Mutating a minibinder against an SseB domain protein

The target is the SseB protein N-terminal domain-containing protein from Actinomycetes.

Target sequence: MSSPDSGRPLPHSLDAPADDGLPDPGLEQAIGEWATASGDTSGHQRAVIEAFRIARLYVPAVSPERDRIGMVALRREDGMTAIALFTSIDRLTAWKPEARPLPHLGSVVAAMAKEDGHTMCVIDIDGPITATLPIEAILAD

Starting binder sequence: QPPARPANVLVWVLAERERRRRGRERVDIPVYVFRDRNGLLPPVERFEFEADGDVRVEREFELDGERIRVTVEYERGRLRIRLR

In silico complex, binder last:
Amino acid sequence: MSSPDSGRPLPHSLDAPADDGLPDPGLEQAIGEWATASGDTSGHQRAVIEAFRIARLYVPAVSPERDRIGMVALRREDGMTAIALFTSIDRLTAWKPEARPLPHLGSVVAAMAKEDGHTMCVIDIDGPITATLPIEAILAD
Amino acid sequence: QPPARPANVLVWVLAERERRRRGRERVDIPVYVFRDRNGLLPPVERFEFEADGDVRVEREFELDGERIRVTVEYERGRLRIRLR
Repeated sequence: MSSPDSGRPLPHSLDAPADDGLPDPGLEQAIGEWATASGDTSGHQRAVIEAFRIARLYVPAVSPERDRIGMVALRREDGMTAIALFTSIDRLTAWKPEARPLPHLGSVVAAMAKEDGHTMCVIDIDGPITATLPIEAILAD
Repeated sequence: QPPARPANVLVWVLAERERRRRGRERVDIPVYVFRDRNGLLPPVERFEFEADGDVRVEREFELDGERIRVTVEYERGRLRIRLR
């Protein structure tokens, strides 16, 4: 017997897609297929980018003072910067337990990161598969 | 052909917010060294150092028979990273 609430999901989700803290299944699958691919992986990367745009990502928010929330950024040896992102709350919490996981649509977070001057997203540091995506590729048509 | 610099190795360092409020001088700075496999980043090495004022840290490790040196300098809240 189904739930007493008639088993019908909320068809419109009031303000945003339901946030269950788990990886977006399409993004998780695309990343896994990329990680096991050999040879030319450009098609796998494109599939990950497409899934990323419509997936919920978790942004680690740190707030040393209550009046500001900052995105965590990484710096590379050539001066390039990236935003750190996580596919699940658990992966973010394992990496930095004191950070708050803030859900955002992947396309939205990429746009925000570009405005802050970042050129890359680094996904799932310390996770099962760590990956990078160029922000310009995410934002391209 | 032997690389002039370590090929397919990237160093990502956690940069705190560009401005940290003064009042806490000690900062933990994690350093992540990855192999770059066309955007996939298998980890190679990880270390963390504590900055209390200006600091320069250097680590050497071996990867695929090649000795790799990473230098991270933290001066007045600014990071400089070298990979040789």

Every structure here, and every gain, loss or tie in binding, is a computational estimate rather than a measurement.

1. In the starting binder, the first baseline, Val11 hydrogen-bonds through its backbone to target Glu77, and Arg21 grazes target Glu65. Is V11W/R21I affinity-enhancing, affinity-reducing or affinity-neutral? It is predicted to be strongly affinity-reducing and is dropped. Trp11 loses the hydrogen bond, Ile21 has no steady contact, and binder Trp12 loses some packing, so the added bulk may unsettle the first strand.

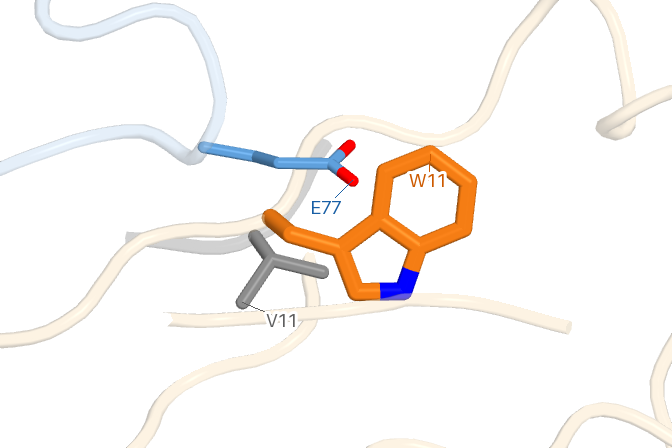
V11W beside target Glu77, with the old side chain gray, the new one orange and target residues blue. These views use one predicted model apiece and draw its polar contacts as dashes; the text goes by what most predictions agree on, which may be fewer bonds.

2. R21I/L40I changes the binder's Arg21, near target Glu65, and its loop residue Leu40, which rests on target Trp34 and Ala35. Does binding improve over the baseline? Yes, predicted binding improves, and this becomes the baseline. Ile21 is again uninvolved, while Ile40 keeps both helix contacts and adds target Ile129. Isoleucine's branching plausibly suits this hydrophobic patch, though its effect is not isolated.

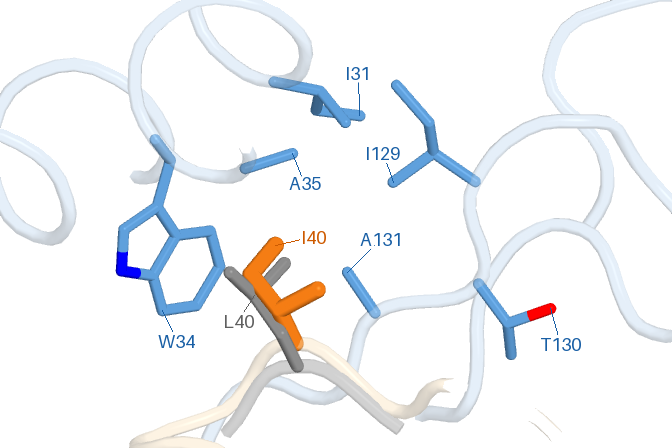
L40I with target Trp34, Ala35 and Ile129.

3. Say we engineer L10N/P30T into the binder, whose Leu10 lies against target Arg76 and whose Pro30 has no steady contact. Gain, loss or no real change? A predicted gain, and both mutations join the baseline. Asn10 hydrogen-bonds to Arg76, while Thr30 stays off the target. An amide may suit that charged neighbour better, though replacing a proline could also help the second strand.

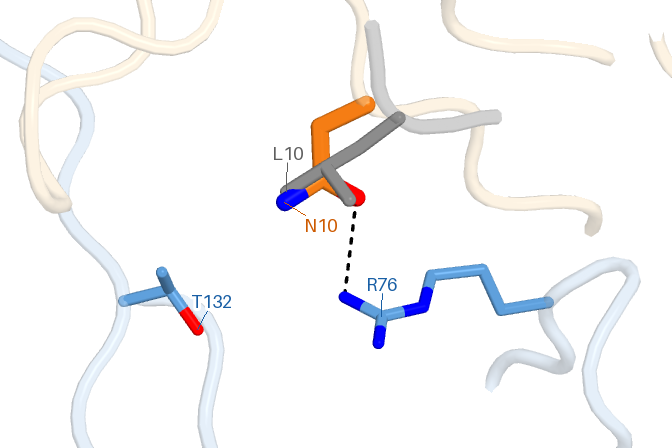
L10N with target Arg76 and Thr132.

4. Binder Ile40 contacts target Trp34, Ala35 and Ile129, and binder Leu41 contacts target Thr130 and Thr132. Does I40R/L41W damage the interface? Yes, modelled binding suffers greatly, so the baseline stands. Arg40 hydrogen-bonds to the target backbone but leaves Ile129, and Trp41 retains only the backbone bond to Thr130. The new polar contacts apparently cannot replace the lost packing.

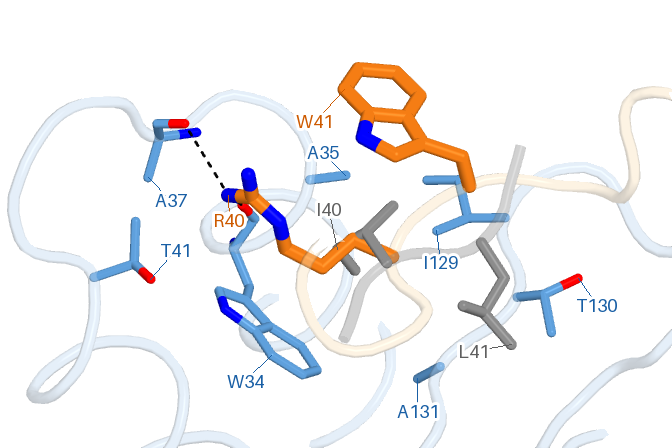
I40R/L41W with target Trp34, Ala35, Ile129 and Thr130.

5. Binder Tyr32 touches target Leu74 and Ile125 and hydrogen-bonds to target Trp95, while binder Leu83 meets target Glu77. Does Y32R/L83S enhance, reduce or preserve affinity? It reduces predicted affinity and is discarded. Ser83 hydrogen-bonds to Glu77. Arg32 loses Leu74 and Trp95 and forms a salt bridge with target Asp126, but binder Arg46 loses its own, so the exchange probably adds little.

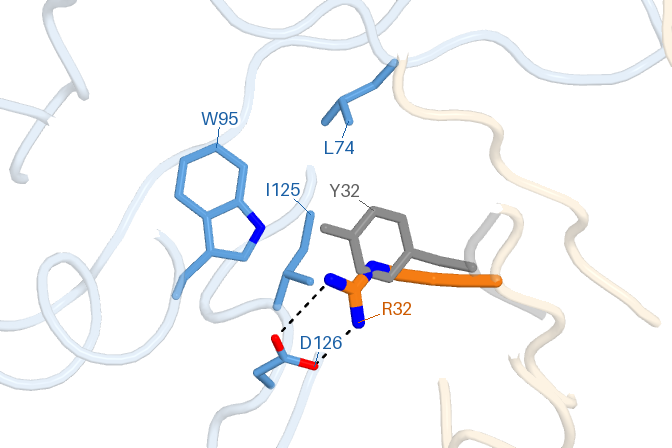
Y32R with target Leu74, Trp95, Ile125 and Asp126.

6. Binder Leu41 sits on target Thr130 and Thr132, and binder Ile81 spans target Arg75, Arg76 and Glu77. Does the L41W/I81V version bind better than the baseline? No, computed binding declines, and neither mutation is kept. Trp41 adds target Val122 and a hydrogen bond to Thr132, but Val81 reaches only Glu77. Losing both arginine contacts may outweigh those additions.

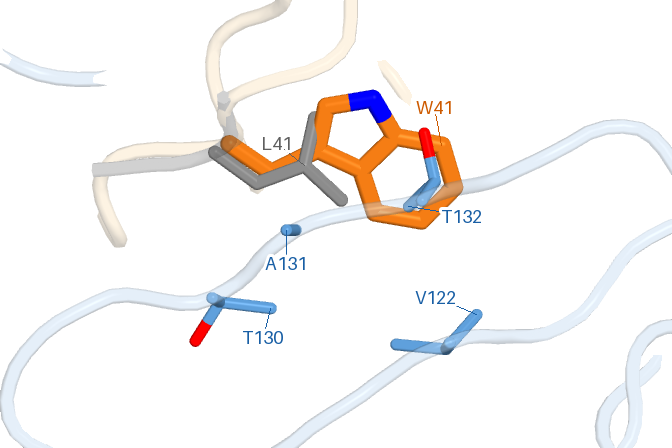
L41W with target Val122, Thr130 and Thr132.

7. Say Y32V/L83I replaces the binder's Tyr32, against target Leu74, Trp95 and Ile125, and its Leu83, against target Glu77. Gain, loss or no real change? A large predicted loss, leaving the baseline in place. Ile83 still touches Glu77, but Val32 makes no lasting contact. Valine seems too short to reach the target from the second strand.

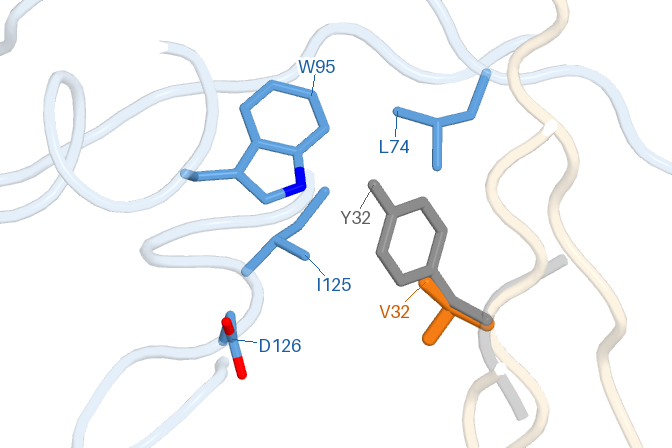
Y32V with target Leu74, Trp95 and Ile125.

8. Binder Trp12 covers a broad target patch including Leu74, Arg76, Ala82, Met120 and Val122, and binder Leu41 meets target Thr130 and Thr132. Does W12L/L41W harm the interface? No, binding is expected to hold, though the baseline is retained. Leu12 keeps only Leu74 and Arg76, while Trp41 picks up Met120, perhaps offsetting the smaller side chain.

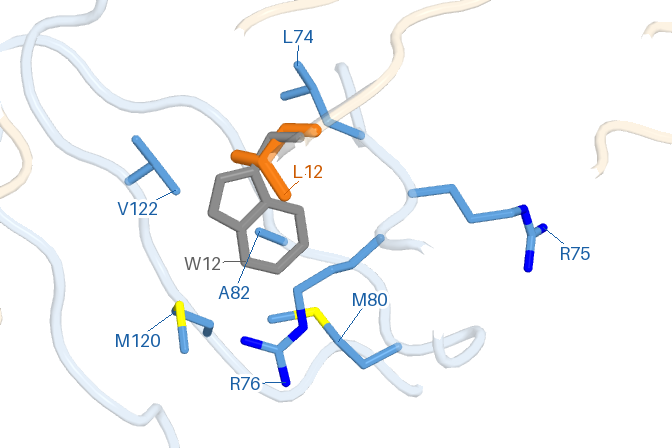
W12L with target Leu74, Arg76, Met120 and Val122.

9. Binder Val13 pairs backbone to backbone with target Arg75, and binder Ile40 touches target Trp34, Ala35 and Ile129. Is V13I/I40R enhancing, reducing or neutral for affinity? Sharply reducing, by prediction, so it is dropped. Ile13 preserves the pairing, while Arg40 again trades Ile129 for hydrogen bonds to the target backbone. The repeat suggests that a charge fits this hydrophobic patch poorly.

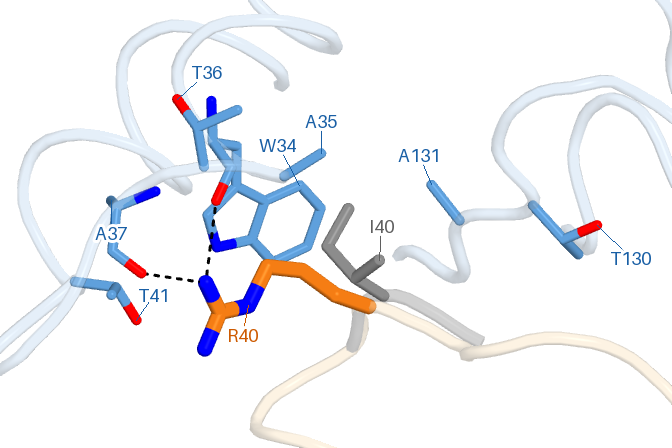
I40R with target Trp34, Ala35 and Ala37.

10. Binder Asn10 hydrogen-bonds to target Arg76, and binder Asn38 brushes target Trp34 and Thr41. Does N10S/N38Q improve on the baseline? No, predicted binding is on a par, and the baseline stays. Ser10 loses the bond, while Gln38 gains hydrogen bonds to target Gly39 and Thr41. The two effects may cancel.

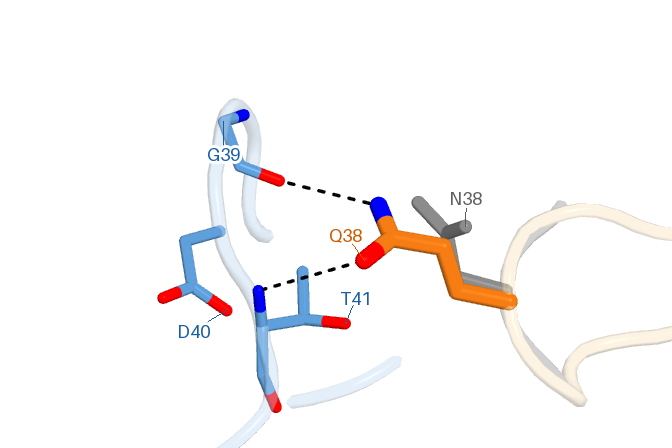
N38Q with target Gly39, Asp40 and Thr41.

11. Say we make N38F/I81Q, where binder Asn38 skims target Trp34 and Thr41 and binder Ile81 lies along target Arg75 to Glu77. Gain, loss or no real change? A computed loss, so it is set aside. Phe38 finds a largely hydrophobic target patch including Trp34, Ile49 and Leu133. Gln81 hydrogen-bonds to the Arg75 backbone but gives up packing against both arginines, and binder Asn10 loses its hydrogen bond, which together may cost more.

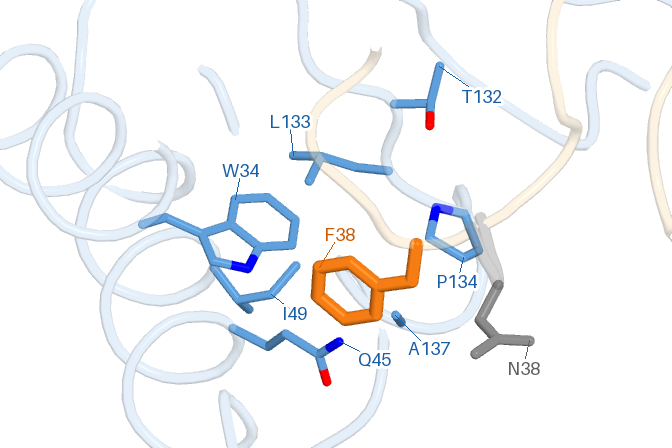
N38F with target Trp34, Ile49 and Leu133, the old binder laid onto the new pose.

12. Binder Trp12 covers the target strands around Leu74 and Val122, and binder Ile40 meets target Trp34, Ala35 and Ile129. Does W12G/I40M damage the interface? Yes, predicted binding suffers severely, and the pair is rejected. The binder cannot be placed reliably, so no new contacts can be read. Glycine probably removes needed packing and loosens the strand, though Met40 may contribute.

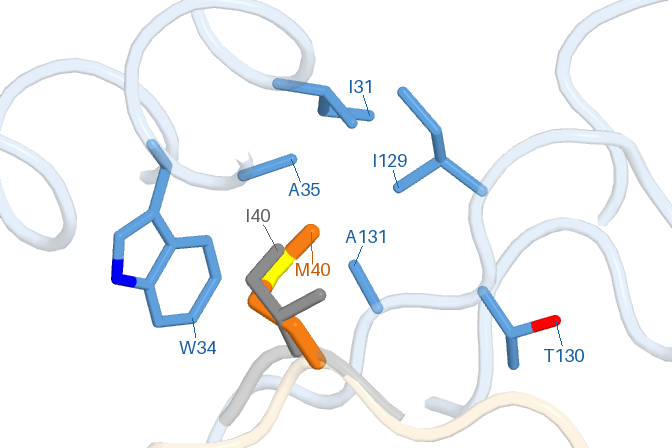
I40M with target Trp34, Ala35 and Ile129.

13. The binder's loop residue Arg5 forms a salt bridge with target Glu77, and its Leu41 rests on target Thr130 and Thr132. Does R5S/L41F raise, lower or preserve affinity? It greatly lowers modelled affinity and is dropped. Ser5 scarcely reaches Glu77, and Phe41 keeps only the backbone bond to Thr130. Either the lost charge pair or the lost packing could be responsible.

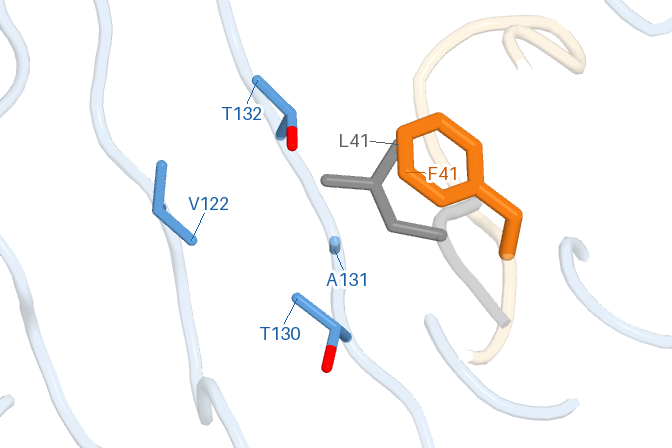
L41F with target Val122, Thr130 and Thr132.

14. Binder Trp12 spreads over the target patch around Leu74 and Val122, whereas binder Arg17 has no stable contact. Does the W12F/R17P version bind better? No, computed binding is about level, and the baseline remains. Pro17 stays off the target, and Phe12 holds target Leu74, Arg76, Ala82 and Val122. A smaller aromatic ring appears sufficient.

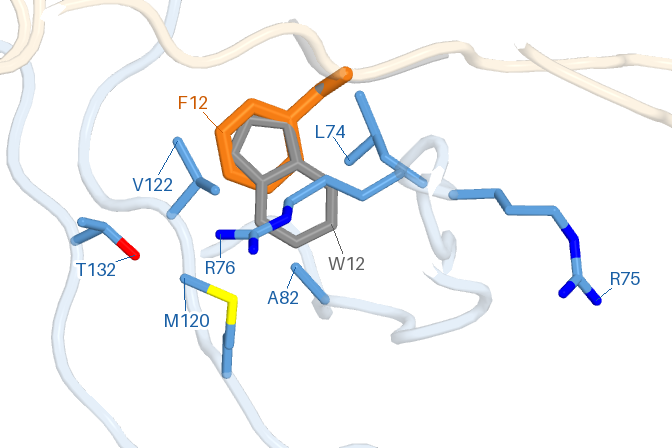
W12F with target Leu74, Arg76, Ala82 and Val122.

15. Say we introduce V11N/Y32F, where binder Val11 grazes target Arg75 to Glu77 and binder Tyr32 engages target Leu74, Trp95 and Ile125. Gain, loss or no real change? A large predicted loss, so neither is kept. Phe32 touches Trp95 and Ile125 but loses Leu74 and, lacking a hydroxyl, the hydrogen bond. That may matter, but so may Asn11, which still only grazes the target while binder Asn10 and Ile81 lose contacts.

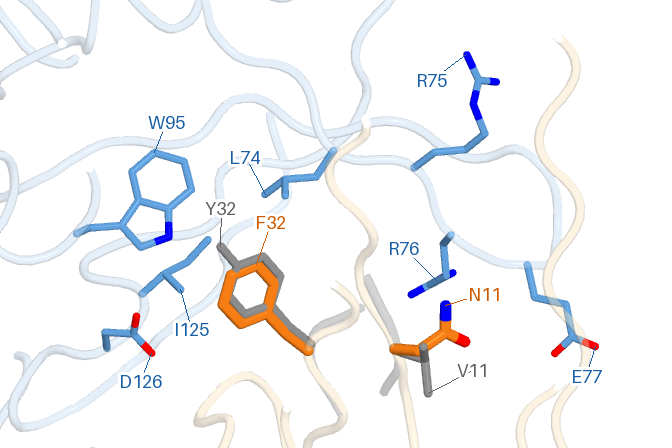
V11N/Y32F with target Leu74 to Glu77, Trp95 and Ile125.

16. Binder Arg5 pairs with target Glu77, and binder Ile40 sits against target Trp34, Ala35 and Ile129. Does R5E/I40F hurt the interface? Yes, binding is expected to suffer badly, and the baseline stands. Glu5 loses contact, plausibly repelled by Glu77. Phe40 misses Ile129, and its loop loses backbone bonds to target Thr130 and Thr132, suggesting the ring is too bulky.

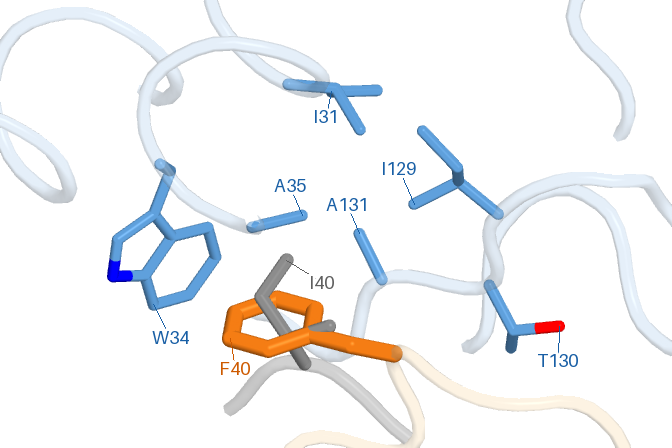
I40F with target Trp34, Ala35 and Ile129.

17. Binder Tyr32 meets target Leu74, Trp95 and Ile125, and binder Leu41 meets target Thr130 and Thr132. Is Y32L/L41T affinity-enhancing, affinity-reducing or affinity-neutral? Strongly affinity-reducing in the prediction, so it is discarded. Leu32 retains only Ile125, and Thr41 hardly reaches Thr130. Each position loses packing and a hydrogen bond, so both probably contribute.

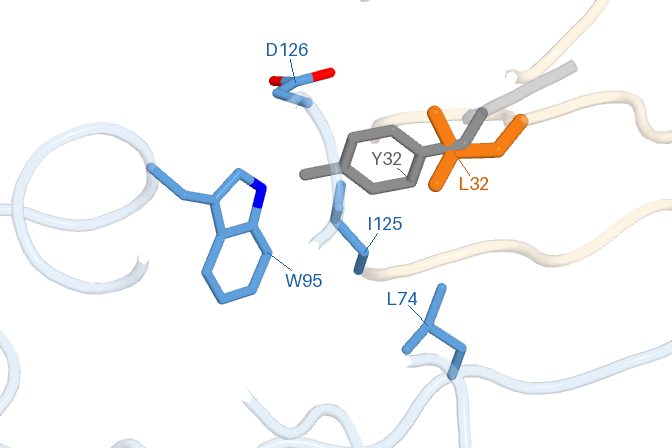
Y32L with target Leu74, Trp95 and Ile125.

18. Binder Val13 shares a backbone bond with target Arg75, and binder Ile40 contacts target Trp34, Ala35 and Ile129. Does V13Q/I40V improve binding? No, predicted binding declines steeply, and the pair is dropped. Both positions keep their partners, so their own contacts do not explain this. The cost may be indirect, as binder Arg5, Trp12 and Leu79 all lose some packing.

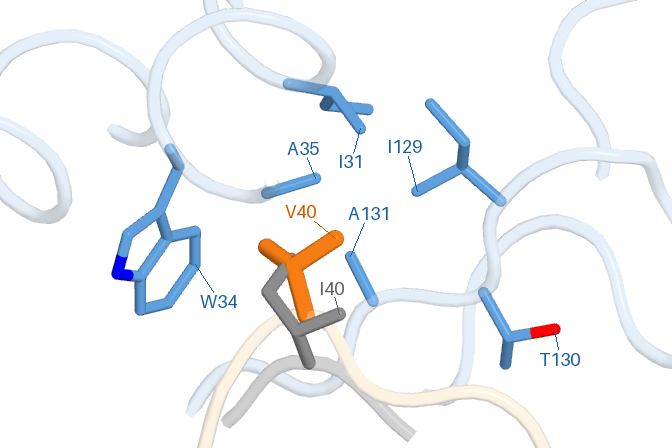
I40V with target Trp34, Ala35 and Ile129.

19. Say R5Y/V13D replaces binder Arg5, salt-bridged to target Glu77, and binder Val13, backbone-paired with target Arg75. Gain, loss or no real change? A large computed loss, so the baseline stays. Asp13 adds a salt bridge to Arg75, but Tyr5 only brushes Glu77, and binder Trp12 and Leu79 lose packing. Aspartate's poor fit in strands may compound the lost charge pair.

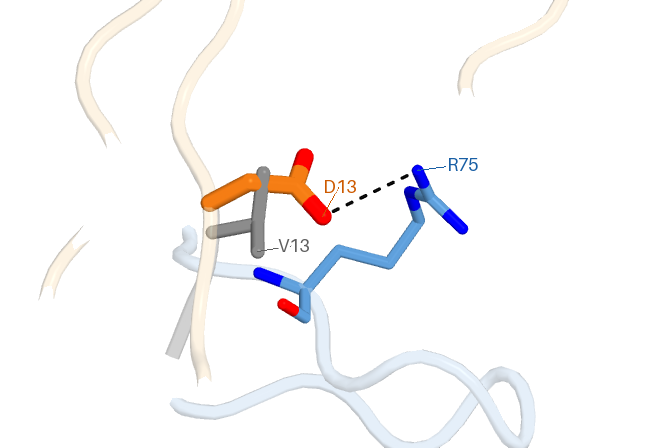
V13D with target Arg75.

The best design comes from trial 3. It carries L10N/R21I/P30T/L40I and is predicted to bind far better than the start.

Final binder sequence: QPPARPANVNVWVLAERERRIRGRERVDITVYVFRDRNGILPPVERFEFEADGDVRVEREFELDGERIRVTVEYERGRLRIRLR

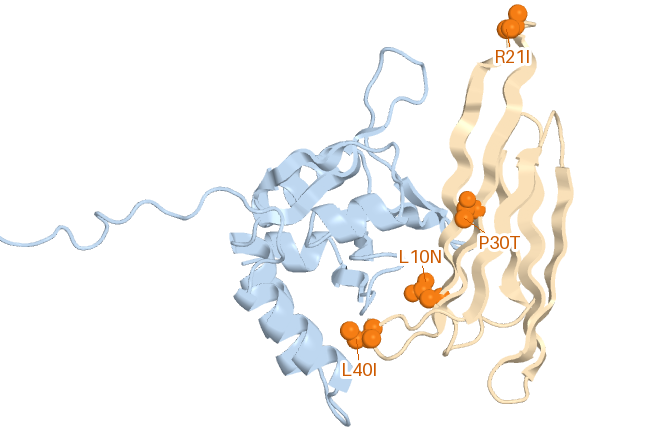
The final complex, with the target pale blue, the binder pale orange and side chains that differ from the start as orange spheres.

The predictions favor a binder whose first strand pairs with target Arg75 through Val13 and offers a sizeable hydrophobic side chain at position 12. Tryptophan, phenylalanine and, alongside Trp41, leucine perform comparably there. Around target Arg75 to Glu77, they favor a positive Arg5, a small polar residue at position 10 and the hydrophobic reach of Ile81 on the binder. They also favor binder Tyr32, whose ring and hydroxyl engage target Leu74, Ile125 and Trp95, and an aliphatic Ile40 and Leu41 in the binder loop that lies against target Trp34 and Ile129 to Thr132.

The predictions disfavor designs that replace binder Val11, Val13, Tyr32 or Ile81, remove the charge of Arg5, put glycine at position 12, or exchange Ile40 for arginine, phenylalanine, methionine or even valine. Because the mutations come in pairs, each of these single-position preferences remains an inference.